Student: How does an antibody get a grip on a largely helical surface crowded with acidic side chains, which are already well served by water?

Tutor: That is the problem posed by this site on the bacterial GTP pyrophosphokinase (p)ppGpp synthetase II. Every structure and binding outcome we discuss is computed, and nothing is measured.

Student: The target sequence is: MYLFDSLKEVATQYLPESQIEALRQAYLIARDAHEGQTRSSGEPYIIHPIAVARILAEMRLDYETLMAALLHDVIEDTEVTKEDLDSRFGSTVAELVDGVSKLDKLKFRDRKEAQAENFRKMIMPWPMISA

The starting antibody Fv, numbered sequentially along each chain, is: VH: EVQLVESGGGLVQPGGSLRLSCAASGYFVKTLDIHWVRQAPGKGLEWVGMISLRNGKTRFNPNFKDRFTISADTSKNTAYLQMNSLRAEDTAVYYCATDDLIIGILDYWGQGTLVTVSS VL: DIQMTQSPSSLSASVGDRVTITCKSSQSITGSKTGKNRLAWYQQKPGKAPKLLIYWALNLESGVPSRFSGSGSGTDFTLTISSLQPEDFATYYCQQSYSDPWTFGQGTKVEIK

A model of the two together, with the target as the first chain:
């Protein structure tokens, strides 16, 4: 089904079509990475990365940060390495995913708000001072 | 949609050299990893190696490392296979293809270009 | 290098027949983190590039008819066509992506009669 649509509806408010397509590609890869996985609540695991990405999109963060949110468990949960992500999505996405993985070893990883906060903490300087 | 078009095949004498091109077009071609796969007439498929169109990093089948190199021109979204010291057993159709990152498949393929090594 | 051995090299069959092709790897190709078998099956018709049928040994690619199925794990894998159709006469390859170099089986040619 169109689980991506919940992210797209927020992201299209401020991102161009080309970046929405980049998000869609990251979503498809993340969905494949989590095929057959469920959270302890029984819902498909892909719902979690989408929820994290949507929180960040509500904050108007850049598309690379949103892609990293979609992909944030890929290094931990698949045979894909940081170097593979660098090759496919570039060093910004790869560094963000790797960095969040390391922060998630702290105790808050089941909460989407905590994971969105981990991404915010990694963005330096803070992505935008509102005009 | 991704499209891949190989070119540069042809007839070459043993000991010669040839450079094949794989031109990529479509959405997000700059994030592609391009693989080279060859198939000798009436034979199976053999993986040659791959290159990232994003950063130029390669992975190679060691059997080809000494005579073949893979490179890319990211401004043209094109990968190259440089083949040197060609032998009759290098006669094959050469395909380029893209991979799916997670699954480990080759999901988009070009039409192939024929290389014939003959006196 | 991981060797992939297909059996048989060729077979003759009629429309409606059940066809079974085997592929054996020289070592396990099961991903240690995911438990997925890193095996794909491709169909190739003369003059055309290969087309994906099955991934992770068991999973049917979108748009591929349900008469195709995959089974097996570890080192022993099978492609089955439950009721052969005219468009299924082709050569079939297995492929591993567990380690570099990626390797293919030698192919199985499925012919009429």

Where does it sit?

Tutor: Heavy-chain Asp33 and Asp99 form salt bridges with target Arg88, while heavy-chain Leu101 and Ile102 rest against target Ile29. CDR-L1 gathers around target Glu79. This is our baseline, and each round is compared with the best design so far.

Student: What happens with lysine in place of light-chain Tyr55?

Tutor: Predicted affinity decreases. This framework tyrosine only grazes target Glu35. Lysine might seem a natural partner for that acid, but the variant has no reliable pose, and so faint a contact does not explain the loss. Tyrosine stays.

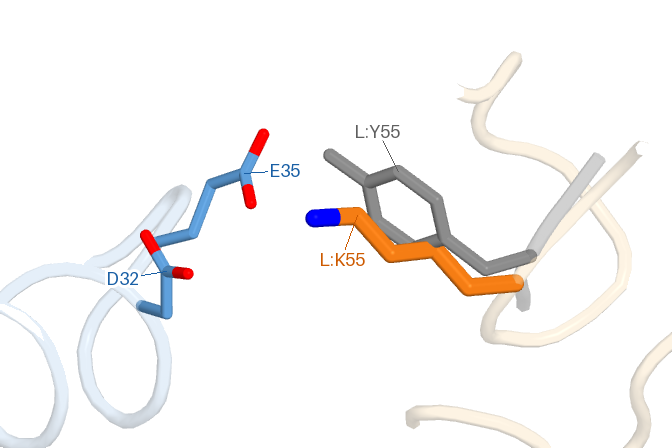
Lysine in place of light-chain Tyr55 near target Asp32 and Glu35, with the old side chain gray, the new one orange and target residues blue. Throughout, dashed lines are the polar contacts of just the one model drawn; a bond that most other predictions lack is treated as absent in the text.

Student: And leucine in place of light-chain Lys33?

Tutor: It comes out far behind in the prediction. This CDR-L1 lysine hydrogen-bonds to the backbone of target Ile75, lies against Thr78 and Glu79, and bonds to Glu79 through its own backbone. The variant cannot be placed with confidence. Leucine's side chain cannot donate a hydrogen bond, which probably matters, and lysine is kept.

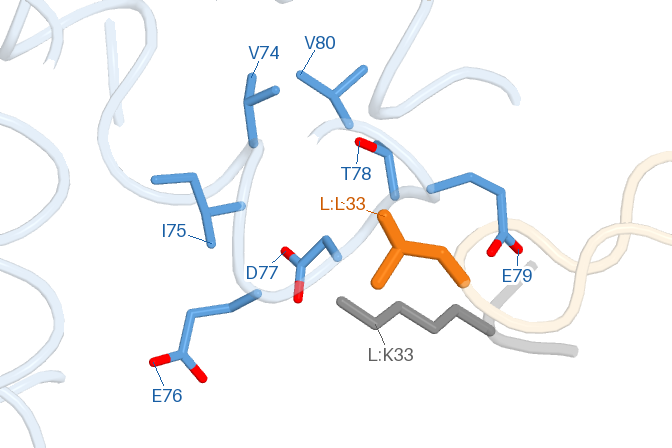
Leucine in place of light-chain Lys33, overlaid on the earlier pose beside target Ile75, Thr78 and Glu79.

Student: What about glutamate in place of heavy-chain Ile103?

Tutor: That is predicted to diminish binding, so it is dropped. The CDR-H3 isoleucine just brushes target Asp32. The variant's pose is uncertain, but repulsion between neighboring carboxylates is a reasonable inference.

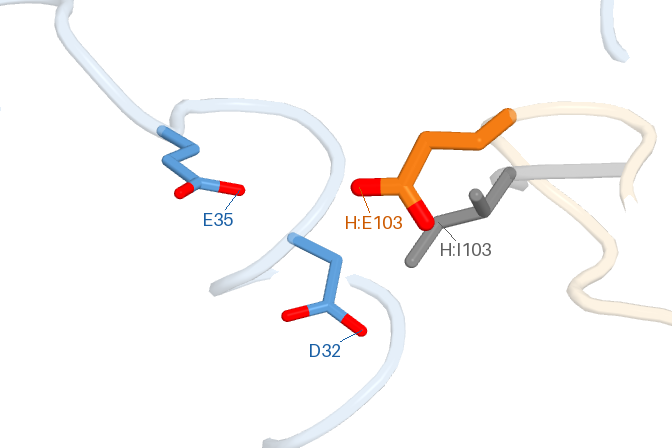
Glutamate in place of heavy-chain Ile103, with target Asp32 and Glu35.

Student: How does asparagine in place of heavy-chain Leu101 fare?

Tutor: Predicted affinity is much lower. Leucine reaches from CDR-H3 to nestle among target Ile29, Val80 and Arg88. Asparagine is similar in size but polar, and would probably give up water there without finding good partners. No dependable pose emerges, and leucine remains.

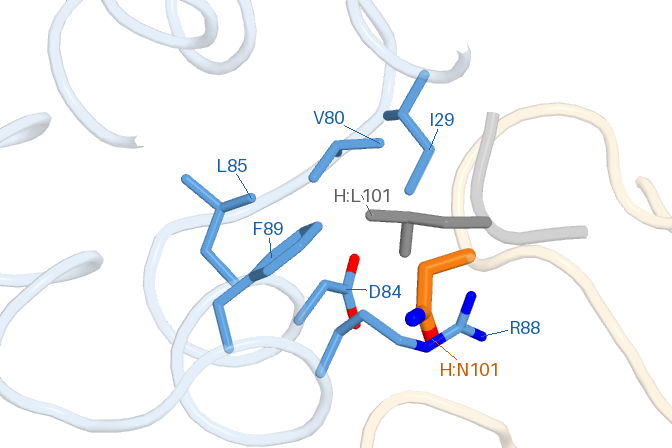
Asparagine in place of heavy-chain Leu101, overlaid on the earlier pose among target Ile29, Val80 and Arg88.

Student: What does tyrosine in place of light-chain Thr34 do?

Tutor: Predicted affinity decreases sharply, and the baseline stands. This CDR-L1 threonine sits against target Thr78 and Glu79, bonding to Glu79 through both side chain and backbone. Tyrosine carries its hydroxyl far out on a bulky ring that may not fit, though the variant's placement is unresolved.

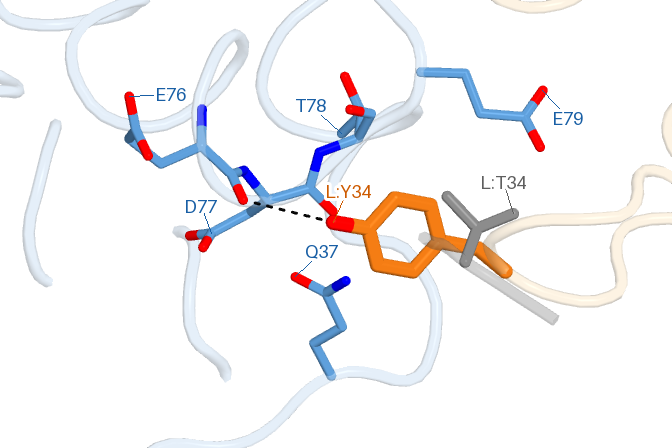
Tyrosine in place of light-chain Thr34, near target Asp77, Thr78 and Glu79.

Student: And arginine in place of heavy-chain Lys57?

Tutor: Predicted affinity increases. The CDR-H2 lysine has no persistent target contact, whereas arginine lies against target Glu83 and forms a salt bridge with Asp84. The charge is the same, so reach and the broad guanidinium group probably help. Light-chain Arg38 also gains a salt bridge with target Glu79. This becomes the baseline.

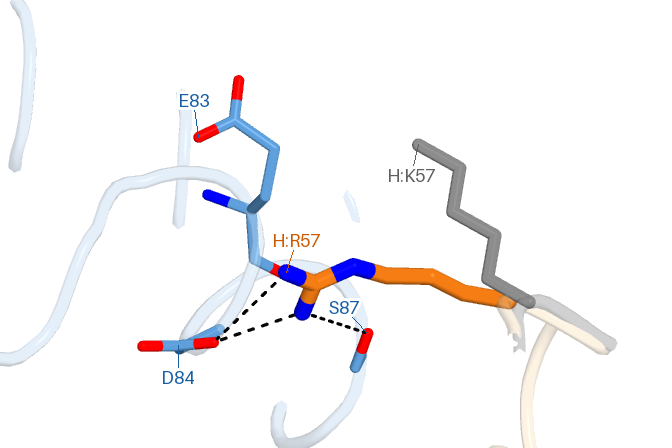
Arginine in place of heavy-chain Lys57, with target Glu83, Asp84 and Ser87.

Student: What about glutamine in place of heavy-chain Arg54, together with phenylalanine in place of light-chain Thr34?

Tutor: The pair comes out far behind in the prediction, with no trustworthy pose, and neither is kept. In the baseline, this CDR-H2 arginine covers target Ser87, Phe89 and Gly90 and bonds to the Arg88 backbone. Phenylalanine lacks threonine's hydroxyl for target Glu79 and recalls the bulky tyrosine, but either change could contribute.

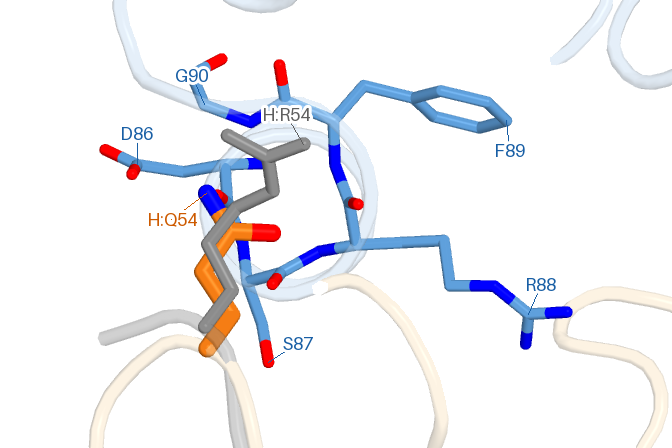
Glutamine in place of heavy-chain Arg54, beside target Ser87, Arg88, Phe89 and Gly90.

Student: How about arginine in place of heavy-chain Ile103 and proline in place of light-chain Ser32?

Tutor: Together they are predicted to boost binding, and both carry forward. Neither isoleucine nor arginine holds a steady target contact here. In CDR-L1, proline trades serine's backbone hydrogen bond to target Glu79 for packing against it, and light-chain Arg38 loses its salt bridge. Proline might stiffen the loop, but the contacts do not explain the gain.

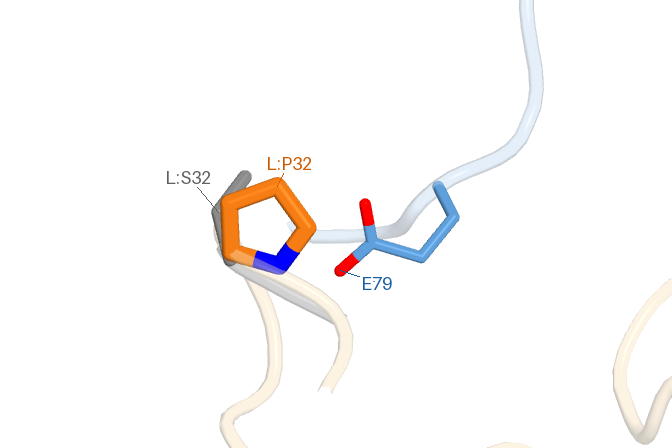
Proline in place of light-chain Ser32, beside target Glu79.

Student: Take leucine in place of heavy-chain Thr31, asparagine in place of light-chain Gly31 and glycine in place of light-chain Arg38. What follows?

Tutor: Predicted affinity is far lower, and all three are discarded. Leucine keeps the backbone bond to target Arg88 and adds contact with Phe89, asparagine bonds to target Glu79, and glycine gives up arginine's faint touch there. Elsewhere some hydrogen bonds appear, but heavy-chain Arg54 and Arg57 lose bonds to the target backbone, and light-chain Pro32 loses its packing. Those losses may outweigh the gains, though no single change can be blamed.

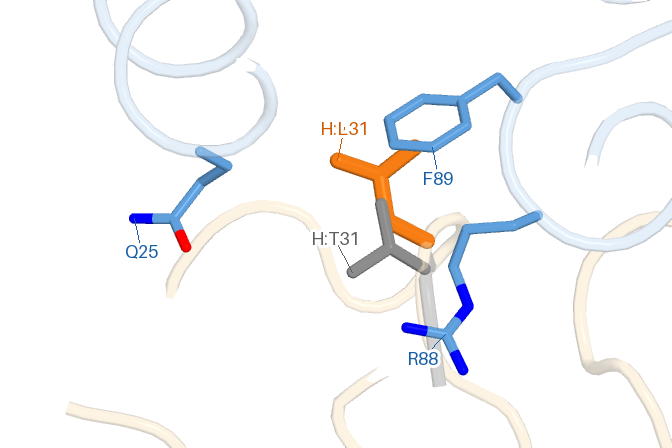
Leucine in place of heavy-chain Thr31, with target Gln25, Arg88 and Phe89.

Student: What does serine in place of light-chain Thr34 do?

Tutor: It comes out ahead in the prediction and joins the baseline. Serine preserves the side-chain and backbone bonds to target Glu79 while shedding threonine's packing against Thr78 and Glu79. Given the aromatic variants, a small hydroxyl seems to suit this spot. Meanwhile heavy-chain Arg54 gains contact with target Arg88, and heavy-chain Arg57 gains a bond to target Ser87 as heavy-chain Ser52 loses one.

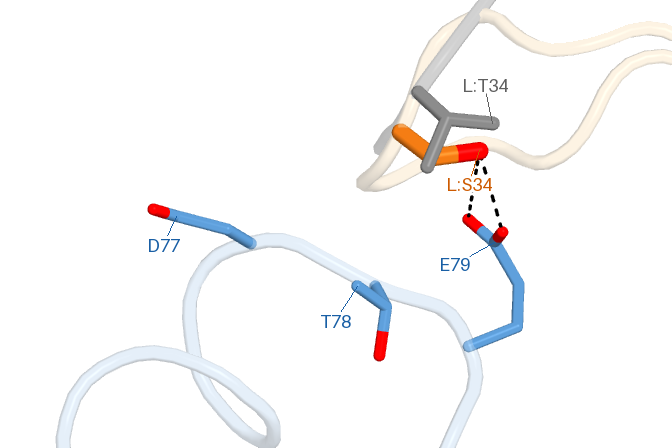
Serine in place of light-chain Thr34, near target Asp77, Thr78 and Glu79.

Student: And phenylalanine in place of heavy-chain Tyr27, with lysine in place of light-chain Pro32?

Tutor: Predicted affinity is about the same, so neither is adopted. The CDR-H1 tyrosine skims target Glu21 and Arg24, while phenylalanine settles against Glu21. Lysine exchanges proline's packing for a backbone bond to target Glu79, without forming a salt bridge. The effects may be small or may cancel.

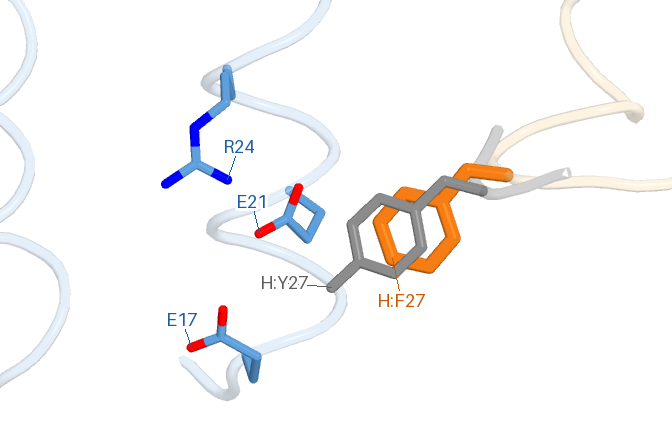
Phenylalanine in place of heavy-chain Tyr27, with target Glu17, Glu21 and Arg24.

Student: What about three heavy-chain changes: aspartate in place of Thr31, leucine in place of Arg54 and aspartate in place of Leu101?

Tutor: They are predicted to diminish binding greatly, and the baseline holds. Threonine's backbone bonds to target Arg88, arginine spans target Ser87 through Gly90, and the original leucine meets target Ile29 and Val80. A charge on that greasy patch is a plausible cause, given the asparagine result, but the pose is unreliable and the changes cannot be separated.

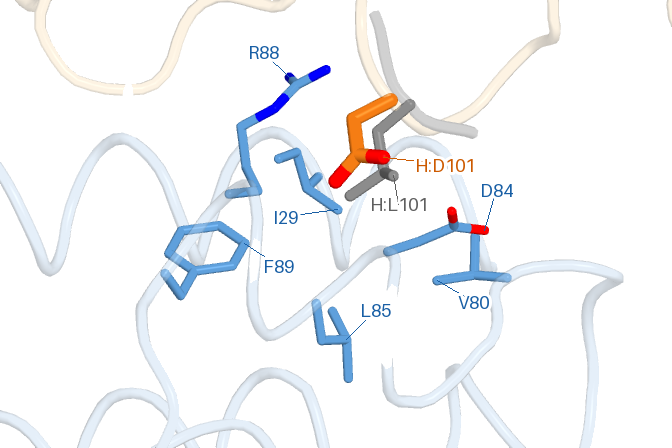
Aspartate in place of heavy-chain Leu101, overlaid on the earlier pose among target Ile29, Val80, Asp84 and Arg88.

Student: How does tyrosine in place of heavy-chain Phe28 fare?

Tutor: It comes out roughly level in the prediction. Either CDR-H1 ring rests on target Gln25, and tyrosine also reaches Ala22. Heavy-chain Arg54 loses its packing with target Arg88, and heavy-chain Arg57 its bond to target Ser87. The added hydroxyl finds no target hydrogen bond, and phenylalanine stays.

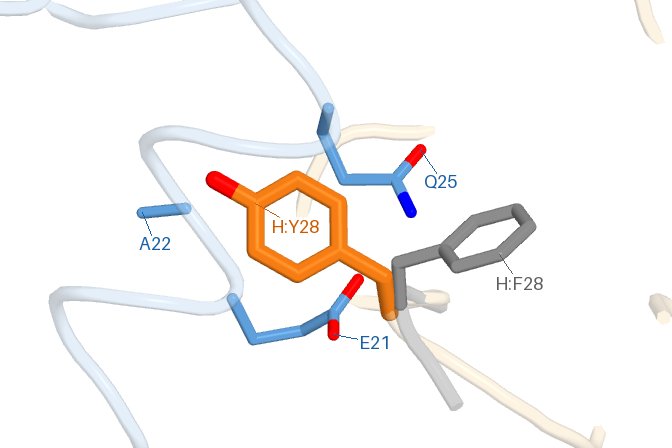
Tyrosine in place of heavy-chain Phe28, near target Glu21, Ala22 and Gln25.

Student: And histidine in place of heavy-chain Arg103?

Tutor: Predicted affinity hardly moves, so arginine remains. Histidine leans on target Asp32 and hydrogen-bonds to Glu35, where arginine has no lasting contact. Extra contacts alone evidently do not guarantee a better prediction.

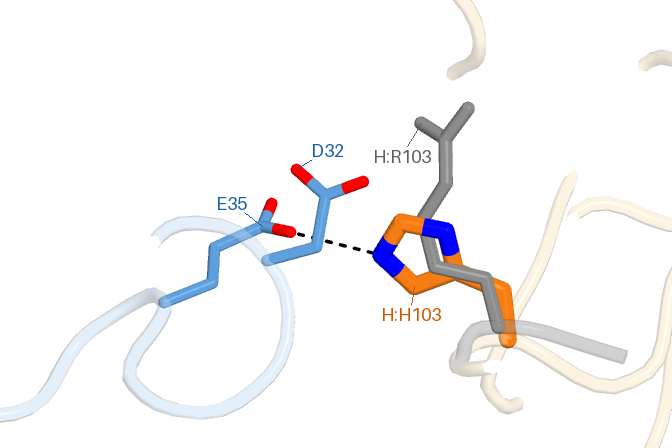
Histidine in place of heavy-chain Arg103, with target Asp32 and Glu35.

Student: What comes of asparagine in place of heavy-chain Asp100, arginine in place of light-chain Lys36 and threonine in place of light-chain Leu58?

Tutor: Predicted affinity is higher, and all three enter the baseline. In CDR-H3, aspartate sits close to the like charge of target Asp32, whereas asparagine hydrogen-bonds to it. The CDR-L1 lysine barely reaches target Glu35, while arginine bonds to the backbones of Ala33 and Glu35. The CDR-L2 position has no steady contact either way. Heavy-chain Arg103 now forms salt bridges with target Asp32 and Glu35, although CDR-H2 loses some contacts. Relieved repulsion and new bonds plausibly help, but no change is tested alone.

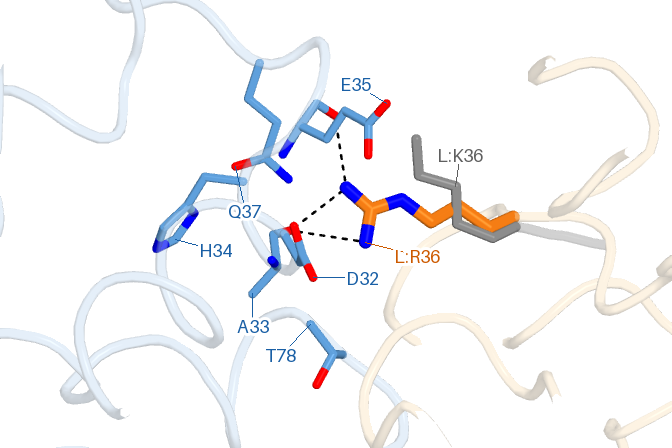
Arginine in place of light-chain Lys36, near target Asp32, Ala33 and Glu35.

Student: On this baseline, what does tyrosine in place of heavy-chain Phe28 do?

Tutor: Predicted binding is essentially unchanged. Both rings lie against target Glu21 and Gln25, suggesting that the hydroxyl adds little. Phenylalanine is retained.

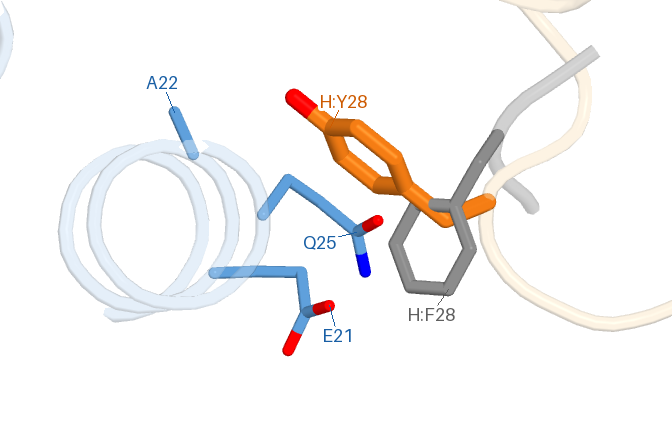
Tyrosine in place of heavy-chain Phe28, beside target Glu21, Ala22 and Gln25.

Student: And tyrosine in place of heavy-chain Phe28, combined with alanine in place of heavy-chain Val29 and glycine in place of light-chain Ala57?

Tutor: The prediction is again about even, and the baseline stays. The ring still meets target Glu21 and Gln25, and the other two positions make no steady target contact before or after.

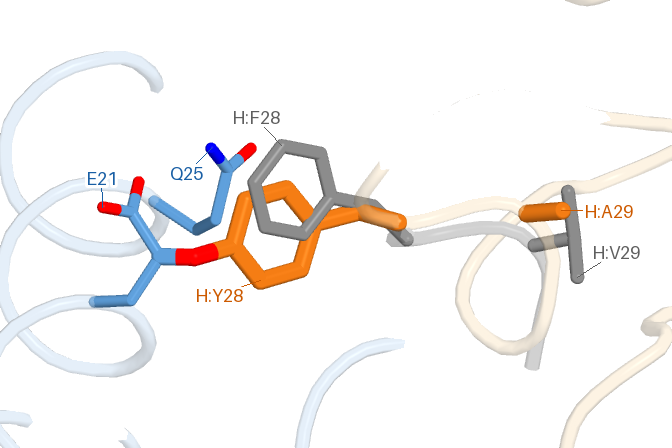
Tyrosine in place of heavy-chain Phe28 and alanine in place of heavy-chain Val29, with target Glu21 and Gln25.

Student: Which design is best overall?

Tutor: The one carrying heavy-chain Arg57, Asn100 and Arg103, with light-chain Pro32, Ser34, Arg36 and Thr58. Its predicted affinity is far higher than the starting design's, and its interface is modelled with confidence.

Its sequence is: VH: EVQLVESGGGLVQPGGSLRLSCAASGYFVKTLDIHWVRQAPGKGLEWVGMISLRNGRTRFNPNFKDRFTISADTSKNTAYLQMNSLRAEDTAVYYCATDNLIRGILDYWGQGTLVTVSS VL: DIQMTQSPSSLSASVGDRVTITCKSSQSITGPKSGRNRLAWYQQKPGKAPKLLIYWATNLESGVPSRFSGSGSGTDFTLTISSLQPEDFATYYCQQSYSDPWTFGQGTKVEIK

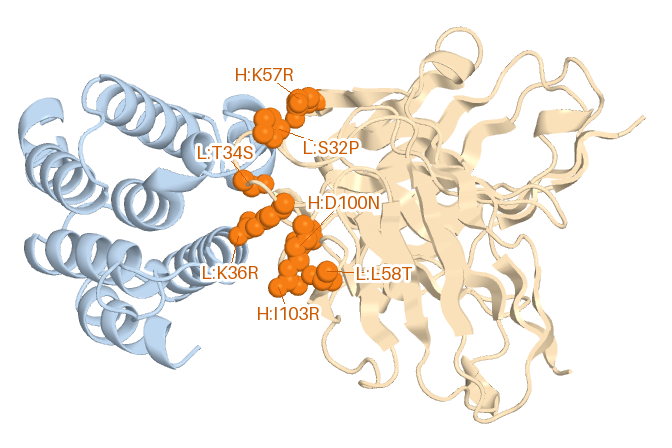
The whole final complex, with the target pale blue, the binder pale orange and side chains that differ from the start as orange spheres.

Student: So what does this target want from a binder?

Tutor: The predictions favor a hydrophobic center surrounded by hydrogen-bond donors and well-placed charges. Heavy-chain Leu101 and Ile102 cover the patch around target Ile29, while heavy-chain Asp33 and Asp99 pair with target Arg88, though only the leucine is probed by changes. Along target Ile75 to Glu79, the predictions favor light-chain Lys33 and the small hydroxyl of light-chain Ser34. Target Asp84 suits heavy-chain Arg57. Around target Asp32 and Glu35, the favored combination is neutral heavy-chain Asn100 with heavy-chain Arg103 and light-chain Arg36, retaining light-chain Tyr55. Either phenylalanine or tyrosine serves at heavy-chain position 28.

The predictions argue against a polar residue at heavy-chain position 101, an acid at heavy-chain 103, leucine at light-chain 33 and a bulky ring at light-chain 34. Even on this acidic surface, they favor positive charge only in particular places.